User: The target is the broad specificity phosphatase PhoE from Pseudomonadota: MGQIYLVRHGQASFGAANYDHLSTLGFEQARLLGQWFANSRQTFNRVVCGGMVRHRQTADTCFSELPRALLADTEWITDPGFAEFDHVEVLVKHCPEFADPVRFKAYVANHPEPKRAFEHTFVAGMQRWMGGELDHDYTESWSGFQERCVGALERVAASAEPGDSTIVFTSGGVISAICKHLLDLPAQKSLELNWSIANCSVTKLQHRPGKTSLNYLNNYAHLEWLGEANSVTYR

The starting nanobody, numbered sequentially rather than by an antibody scheme, is: QVQLQESGGGLVQPGGSLRLSCAASGTIDRFDALGWYRQAPGKERELVASILLGALIIYAESVEGRFTISRDNVKNTLYLQMNSLKPEDTAMYYCRDVFGDSWGQGTQVTVSS

Backbone model:
């Protein structure tokens, strides 16, 4: 039996999706997670990063807090299967105005609450992507994204030795897709879950040959115990 | 809420370059959009460049190829690199939340010989 820990990267610098760098708070969140693991004497024999800079920064910062005695011969792997989906493509395929400066200017001018309109437009874009009817519009369809995330999980599980503890640094969309698979969630509930997964939260899985199950979801006790006010974020 | 402060304006000859800075403080979420606007004498304010979702960059046609918007995530600073400046680029330049309601003091850019 093995353990898999899924970590959502620390808070990204303003603009989450394609800004591939942690904010100051994001580094602090990762540091607190590392202190939590050190204090509980948790060890890992594998580290997997999703291939984004913010995934690696979270991992490096977390592990910089572990004392040398807890750093066994830990294997470090990059697996792009744990990379987040392309929020910009999702928006622009639904609402091409956002790629055209003249039309974008008109969009802002024509809405009395343009930030709210933008948020609604983005949610509608997500629903368009998840619907499947227009999969040919996208470099990666929603079903393709789900298969990629589950495939990445299966690679980690298949390569594990008995008793292995693997920690994966990834993103909220990936964790949500994995939970959708394990719990058979409807697509809409998976989207709602994505909004709820905190930065540097931990989702723990147990696995054995042919079966992976959820142990706990979205744990951020380290932030509530060790952090200052405003340490819990969802971006 | 985000607090923004522009700097880096000045007098420059045609064909010259200038780099504007915008120091940001406070909390920024994924649906905030930061950008540069300008207002030339006798004209309305216009969008020069913006970043949406942290990655989608939009330029006004009049500046595309000459201006580059960028940011330094560590310093939380937005930049506008202005190359091949023309007298028509003379304006007060503002950094702001694209969806926000208020304007700061701005920084003056003057392109003349």
């Amino acid at each position: 039996m093995g353990q898999i820990y899924l970590v959502r990267h620390g808070q990204a610098s303003f603009g989450a999706a394609n800004y591939d760098h942690l904010s100051t708070l994001g580094f602090e969140q990762a540091r607190l997670l590392g202190q939590w693991f050190a204090n509980s004497r948790q060890t890992f024999n594998r580290v997997v990063c999703g291939g984004m800079v913010r995934h690696r920064q979270t991992a490096d910062t977390c592990f910089s807090e572990l004392p040398r005695a807890l750093l066994a011969d830990t294997e470090w792997i990059t697996d792009p299967g744990f990379a987040e989906f392309d929020h910009v493509e999702v928006l622009v395929k639904h609402c091409p105005e956002f790629a055209d400066p003249v039309r974008f200017k008109a969009y802002v001018a024509n809405h009395p609450e343009p930030k709210r309109a933008f948020e609604h437009t983005f949610v509608a874009g997500m629903q368009r992507w998840m619907g499947g009817e227009l999969d040919h519009d996208y470099t990666e369809s929603w079903s393709g994204f789900q298969e990629r995330c589950v495939g990445a999980l299966e690679r980690v599980a298949a390569s594990a030795e008995p008793g292995d503890s693997t920690i994966v640094f990834t993103s909220g969309g990936v964790i949500s897709a994995i939970c959708k698979h394990l719990l058979d969630l409807p697509a809409q509930k998976s989207l709602e879950l994505n909004w709820s997964i905190a930065n540097c939260s931990v989702t723990k899985l147990q696995h054995r040959p042919g079966k992976t199950s959820l142990n706990y979801l979205n744990n951020y006790a380290h932030l509530e115990w060790l952090g200052e006010a405003n340490s819990v974020t969802y971006r | 809420q985000v607090q923004l402060q522009e700097s880096g304006g000045g007098l420059v000859q045609p064909g010259g370059s200038l780099r504007l800075s915008c120091a940001a403080s406070g909390t920024i979420d994924r649906f905030d959009a930061l950008g540069w606007y300008r207002q030339a004498p006798g004209k309305e304010r216009e969008l020069v460049a913006s970043i949406l979702l942290g990655a989608l960059i939009i330029y006004a046609e009049s500046v595309e190829g000459r201006f580059t918007i960028s940011r330094d995530n560590v310093k939380n600073t937005l930049y506008l690199q202005m190359n091949s400046l023309k007298p028509e680029d003379t304006a007060m330049y503002y950094c702001r939340d694209v969806f926000g309601d208020s304007w700061g003091q701005g920084t003056q850019v003057t392109v003349s010989s």

Advisor: All structures and binding outcomes here are computed predictions, not measurements.

User: Is making G54→D and A55→F in the binder's CDR2 bad news for binding?

Advisor: No, it's predicted to be good news. Both old residues are small: G54 only grazes the target, and A55 rests against target N18. D54 forms a salt bridge with target R235 and lies against target F14, while F55 reaches target H87, V88 and F122. Charge pairing and a larger buried surface could each help, but the pose also shifts, and neither substitution can be credited alone. Both enter the working design.

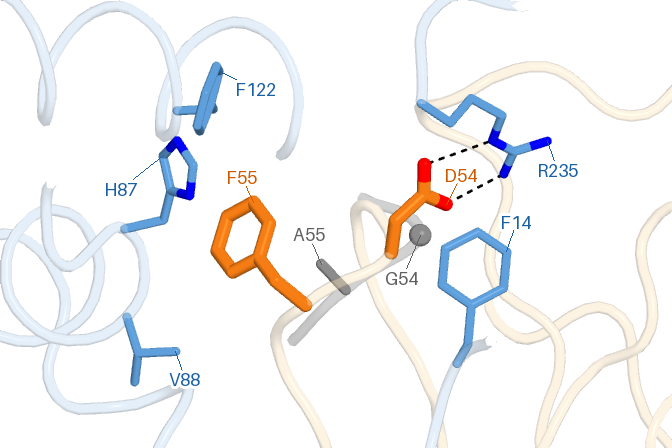
G54→D and A55→F near target F14, H87, V88, F122 and R235, with the old binder laid onto the new pose, old side chains gray, new ones orange and target residues blue. The close-ups each come from a single predicted structure, whose polar contacts are dashed; the text follows the consensus of the predictions, so the two can differ.

User: Is binding gained or reduced with F99→L in CDR3?

Advisor: Reduced, by prediction. The binder's F99 sits among target F104, V108, P114, K115 and F118. Leucine keeps most of these neighbors but loses V108, suggesting that it fills this largely nonpolar hollow less completely than the ring. The working design keeps F99.

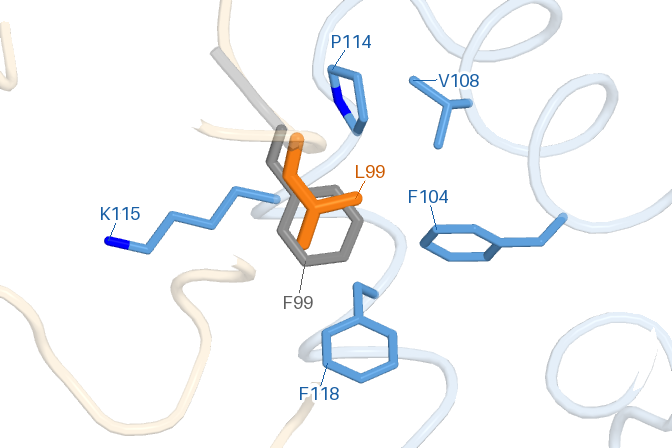
F99→L with target F104, V108, P114, K115 and F118.

User: How's binding affected by D29→Y and R30→E in CDR1?

Advisor: Very negatively, in the model. D29 has a salt bridge to target K115, which the uncharged tyrosine only brushes. R30 leans on target W195, whereas glutamate finds no steady partner. Either loss could matter, and neither substitution is kept.

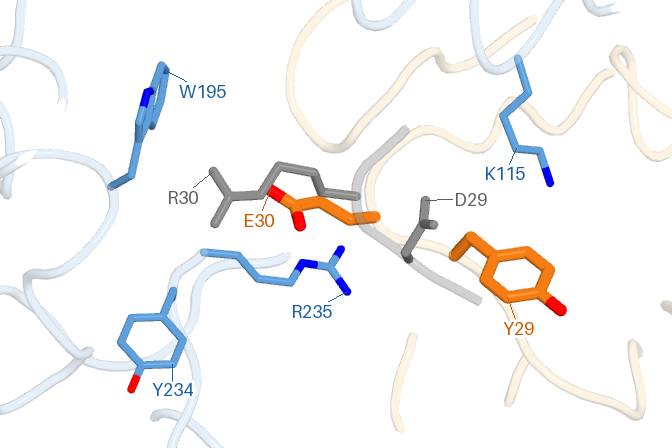
D29→Y and R30→E with target K115, W195, Y234 and R235.

User: Estimate whether L52→Y in CDR2 improves, impairs or maintains binding.

Advisor: It's expected to impair it. Tyrosine meets the same target rings as leucine, F104 and F118, so its direct contacts don't explain the drop. Elsewhere, binder R45 loses a backbone hydrogen bond to target K105, and binder L47 leaves target P101, which may mean the larger side chain disturbs the fit. L52 stays.

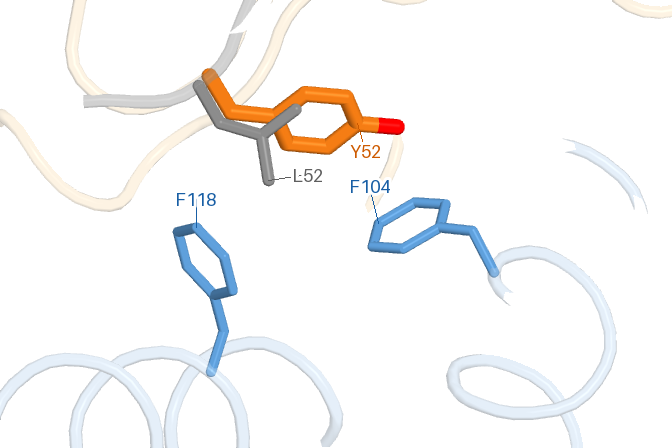
L52→Y beside target F104 and F118.

User: Is L52→F bad news for binding?

Advisor: Yes, the prediction is bad news. Phenylalanine also touches target F104 and F118, as leucine does. It lacks tyrosine's hydroxyl, so that group alone cannot account for both rounds. More plausibly, this space suits a compact, branched side chain better than a rigid ring. The working design retains leucine.

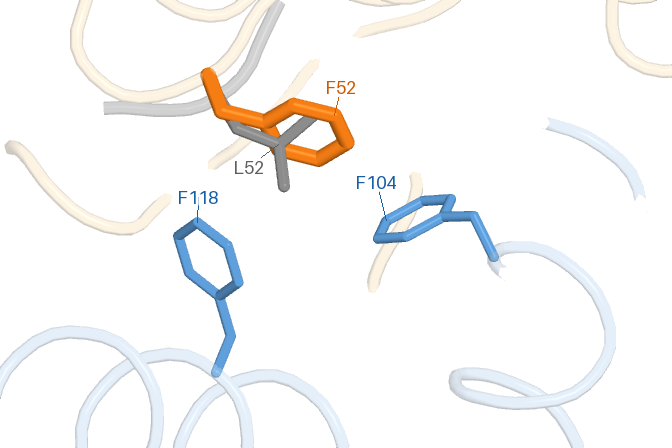
L52→F beside target F104 and F118.

User: Does F99→Y bring a gain or a reduction in binding?

Advisor: A predicted reduction. Tyrosine holds on to target V108, P114 and K115 but loses phenylalanine's contacts with target F104 and F118. Accommodating the polar hydroxyl may displace the ring. Together with the leucine result, this suggests a site fitted to an unadorned aromatic ring, and F99 remains.

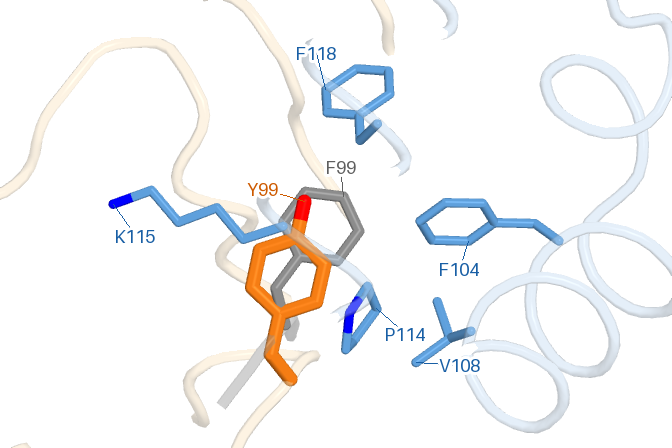
F99→Y with target F104, V108, P114, K115 and F118.

User: How do D29→E and F31→I in CDR1 affect binding?

Advisor: The computed effect is strongly negative. Glutamate keeps the charge of D29 yet loses its salt bridge to target K115. F31 lies along target K115, F118, E119 and F122, while isoleucine makes no lasting contact. Binder D32 also ends up near the like-charged target E119. The loop seems sensitive to shape as well as charge, though this round cannot separate the substitutions. Both are dropped.

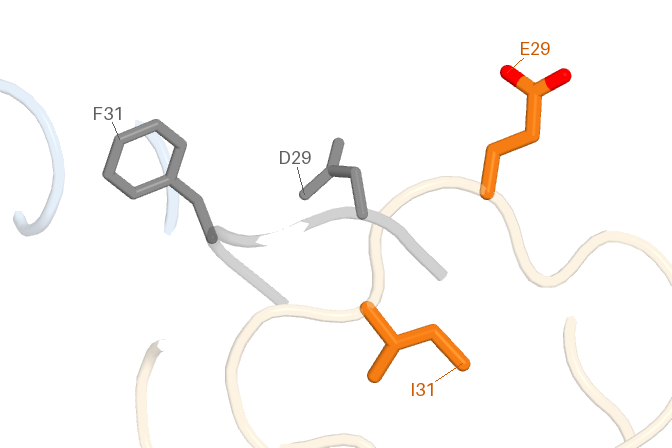
D29→E and F31→I, with the old binder laid onto the new pose.

User: Would you expect I58→S in CDR2 to improve, impair or maintain binding?

Advisor: It's expected to improve it. Isoleucine rests against target F98, P101 and F104. Serine nestles against target A99 and P101 and hydrogen-bonds to the target backbone at F98 and A99. A small polar side chain probably suits this spot because backbone groups are within reach. Binder I28 also gains a backbone hydrogen bond to target R235. S58 joins the working design.

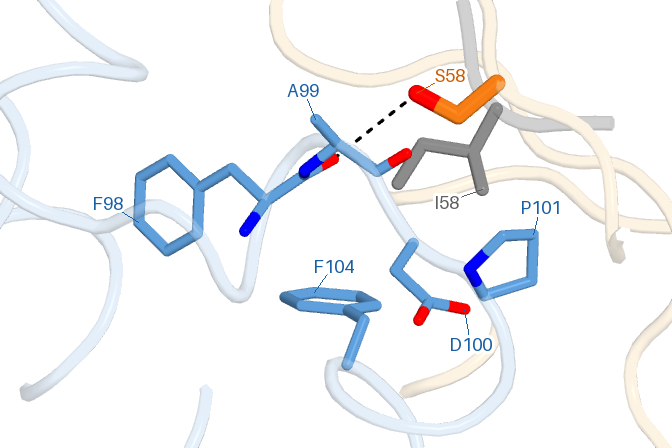
I58→S with target F98, A99, D100, P101 and F104.

User: Are I51→S and D54→H in CDR2 bad news for binding?

Advisor: Yes, very bad news in the predictions. I51 touches target G15, but serine has no consistent contact. Histidine still lies against target R235, yet gives up D54's salt bridge to it, the contact with target F14 and a backbone hydrogen bond with target G15. A mostly neutral ring is presumably a poorer partner for arginine, although the serine may share the blame. The working design is unchanged.

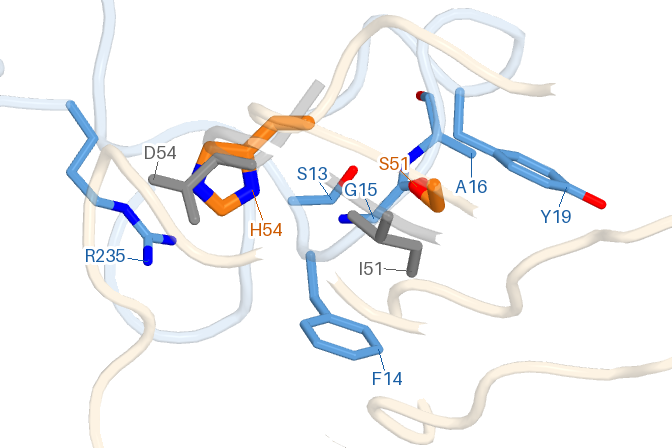
I51→S and D54→H with target S13, F14, G15, A16, Y19 and R235.

User: Is binding gained or reduced with D32→V in CDR1 and L56→F in CDR2?

Advisor: Greatly reduced, as modelled. Beforehand, D32 forms a salt bridge with target K115, and L56 fits against target V88, V92 and F98. The variant cannot be placed reliably on the target, so its contacts are unknown. Lost charge pairing and crowding by the ring are only possible explanations. Neither substitution goes forward.

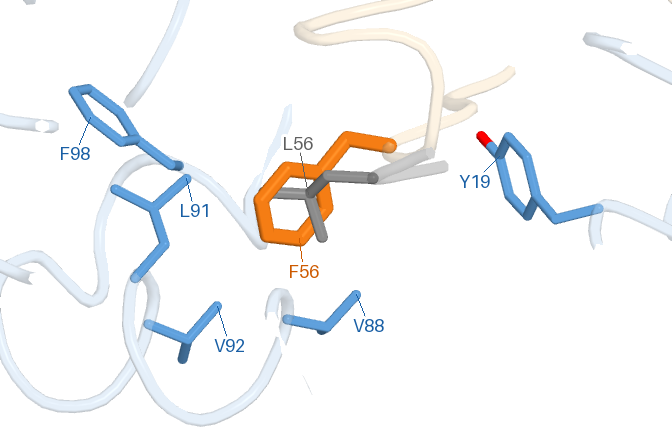
L56→F with target Y19, V88, L91, V92 and F98.

User: How's binding affected by R30→F alone?

Advisor: It's predicted to fall sharply. In the working design, this CDR1 arginine hydrogen-bonds to the backbone of target Y234 and lies against target R235 despite their like charges. Phenylalanine's side chain cannot donate that bond, which may matter, but the variant's pose is too uncertain to tell. R30 stays.

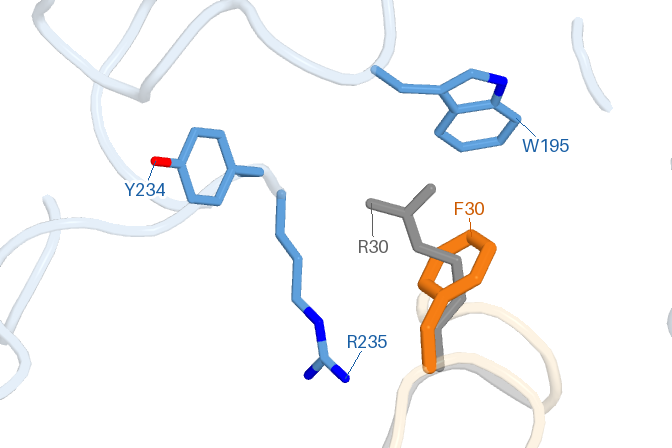
R30→F with target W195, Y234 and R235.

User: Estimate whether S58→W improves, impairs or maintains binding.

Advisor: The prediction is that it impairs it. Tryptophan spreads over target F98, D100, P101 and F104, keeping the hydrogen bond to the F98 backbone but not to A99. Farther away, binder I28, R30 and R45 lose their hydrogen bonds to the target. Since serine also outperforms isoleucine, bulk here may keep the rest of the binder from settling. S58 is retained.

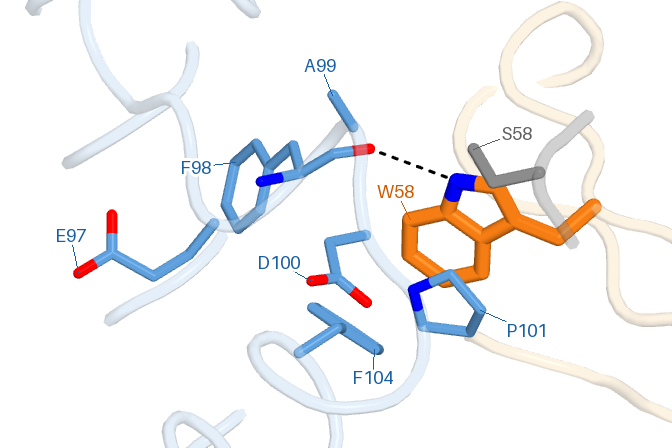
S58→W with target F98, A99, D100, P101 and F104.

User: Is pairing S50→M in CDR2 with V98→L in CDR3 bad news for binding?

Advisor: No, it's modelled as good news. S50 only skims target P101, whereas the longer methionine settles against both P101 and target F104. Binder L98 touches F104 just as valine does. Framework Y37 gains contact with target K105 as binder L47 loses it, and binder S58 gives up its hydrogen bond to target A99. Fuller nonpolar coverage around F104 is a plausible reason for the gain, though neither substitution is tested alone. Both enter the working design.

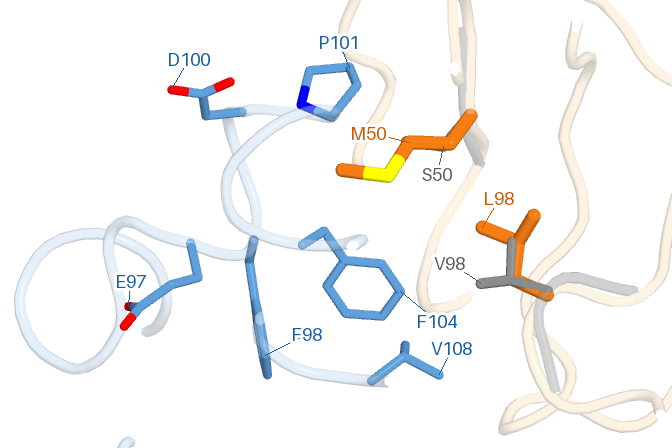
S50→M and V98→L with target F98, P101, F104 and V108.

User: Is binding gained or reduced with I57→M in CDR2?

Advisor: Neither; predicted binding is about the same. Isoleucine only grazes target G15 and A16, and methionine has similarly faint contact with target Y19. The position appears peripheral, and the working design keeps I57.

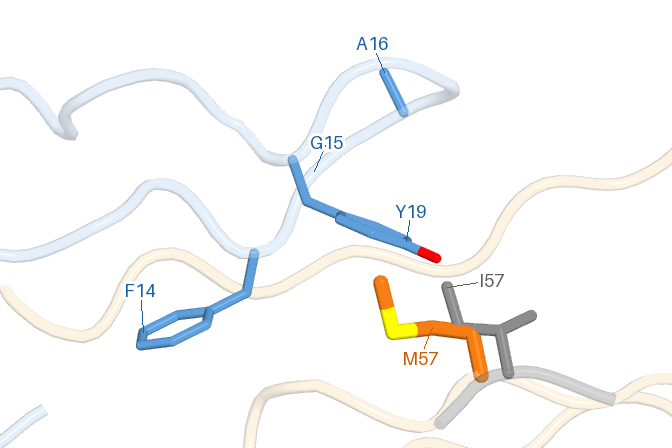
I57→M with target F14, G15, A16 and Y19.

User: Which design is best overall?

Advisor: The one carrying S50→M, G54→D, A55→F, I58→S and V98→L. It is predicted to bind far better than the start, with a confidently modelled interface. Its sequence is: QVQLQESGGGLVQPGGSLRLSCAASGTIDRFDALGWYRQAPGKERELVAMILLDFLISYAESVEGRFTISRDNVKNTLYLQMNSLKPEDTAMYYCRDLFGDSWGQGTQVTVSS

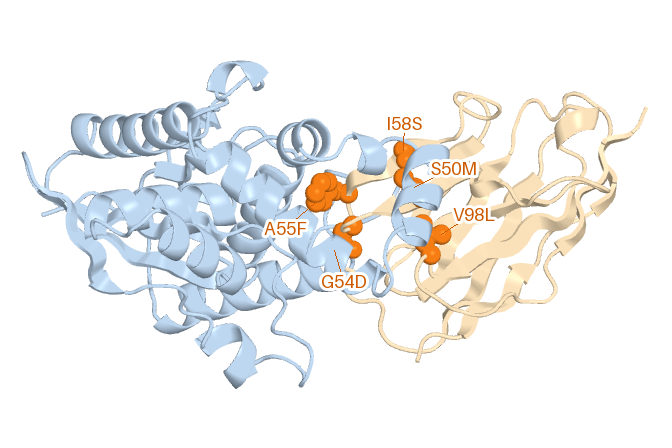
The whole final complex, with the target pale blue, the binder pale orange and side chains that differ from the start as orange spheres.

User: What does this target want from a binder?

Advisor: The predictions favor well-fitted nonpolar side chains over the target's helices. Binder M50, L52, L98 and F99 surround target F104, with leucine preferred at 52 and phenylalanine at 99. Binder F31 and L53 cover target F118 and F122, while binder F55 and L56 cover the stretch from target H87 to V92.

Around that core, they favor polar partners: binder D29 and D32 for target K115, binder D54 for target R235, binder R30 for the backbone of target Y234, and a small serine at binder position 58 beside target A99 and P101.

They argue against rings at binder position 52, leucine or tyrosine at 99, bulk at 58 and phenylalanine at 30. Replacing the binder's interface aspartates or F31 also looks costly, although that evidence comes only from paired substitutions.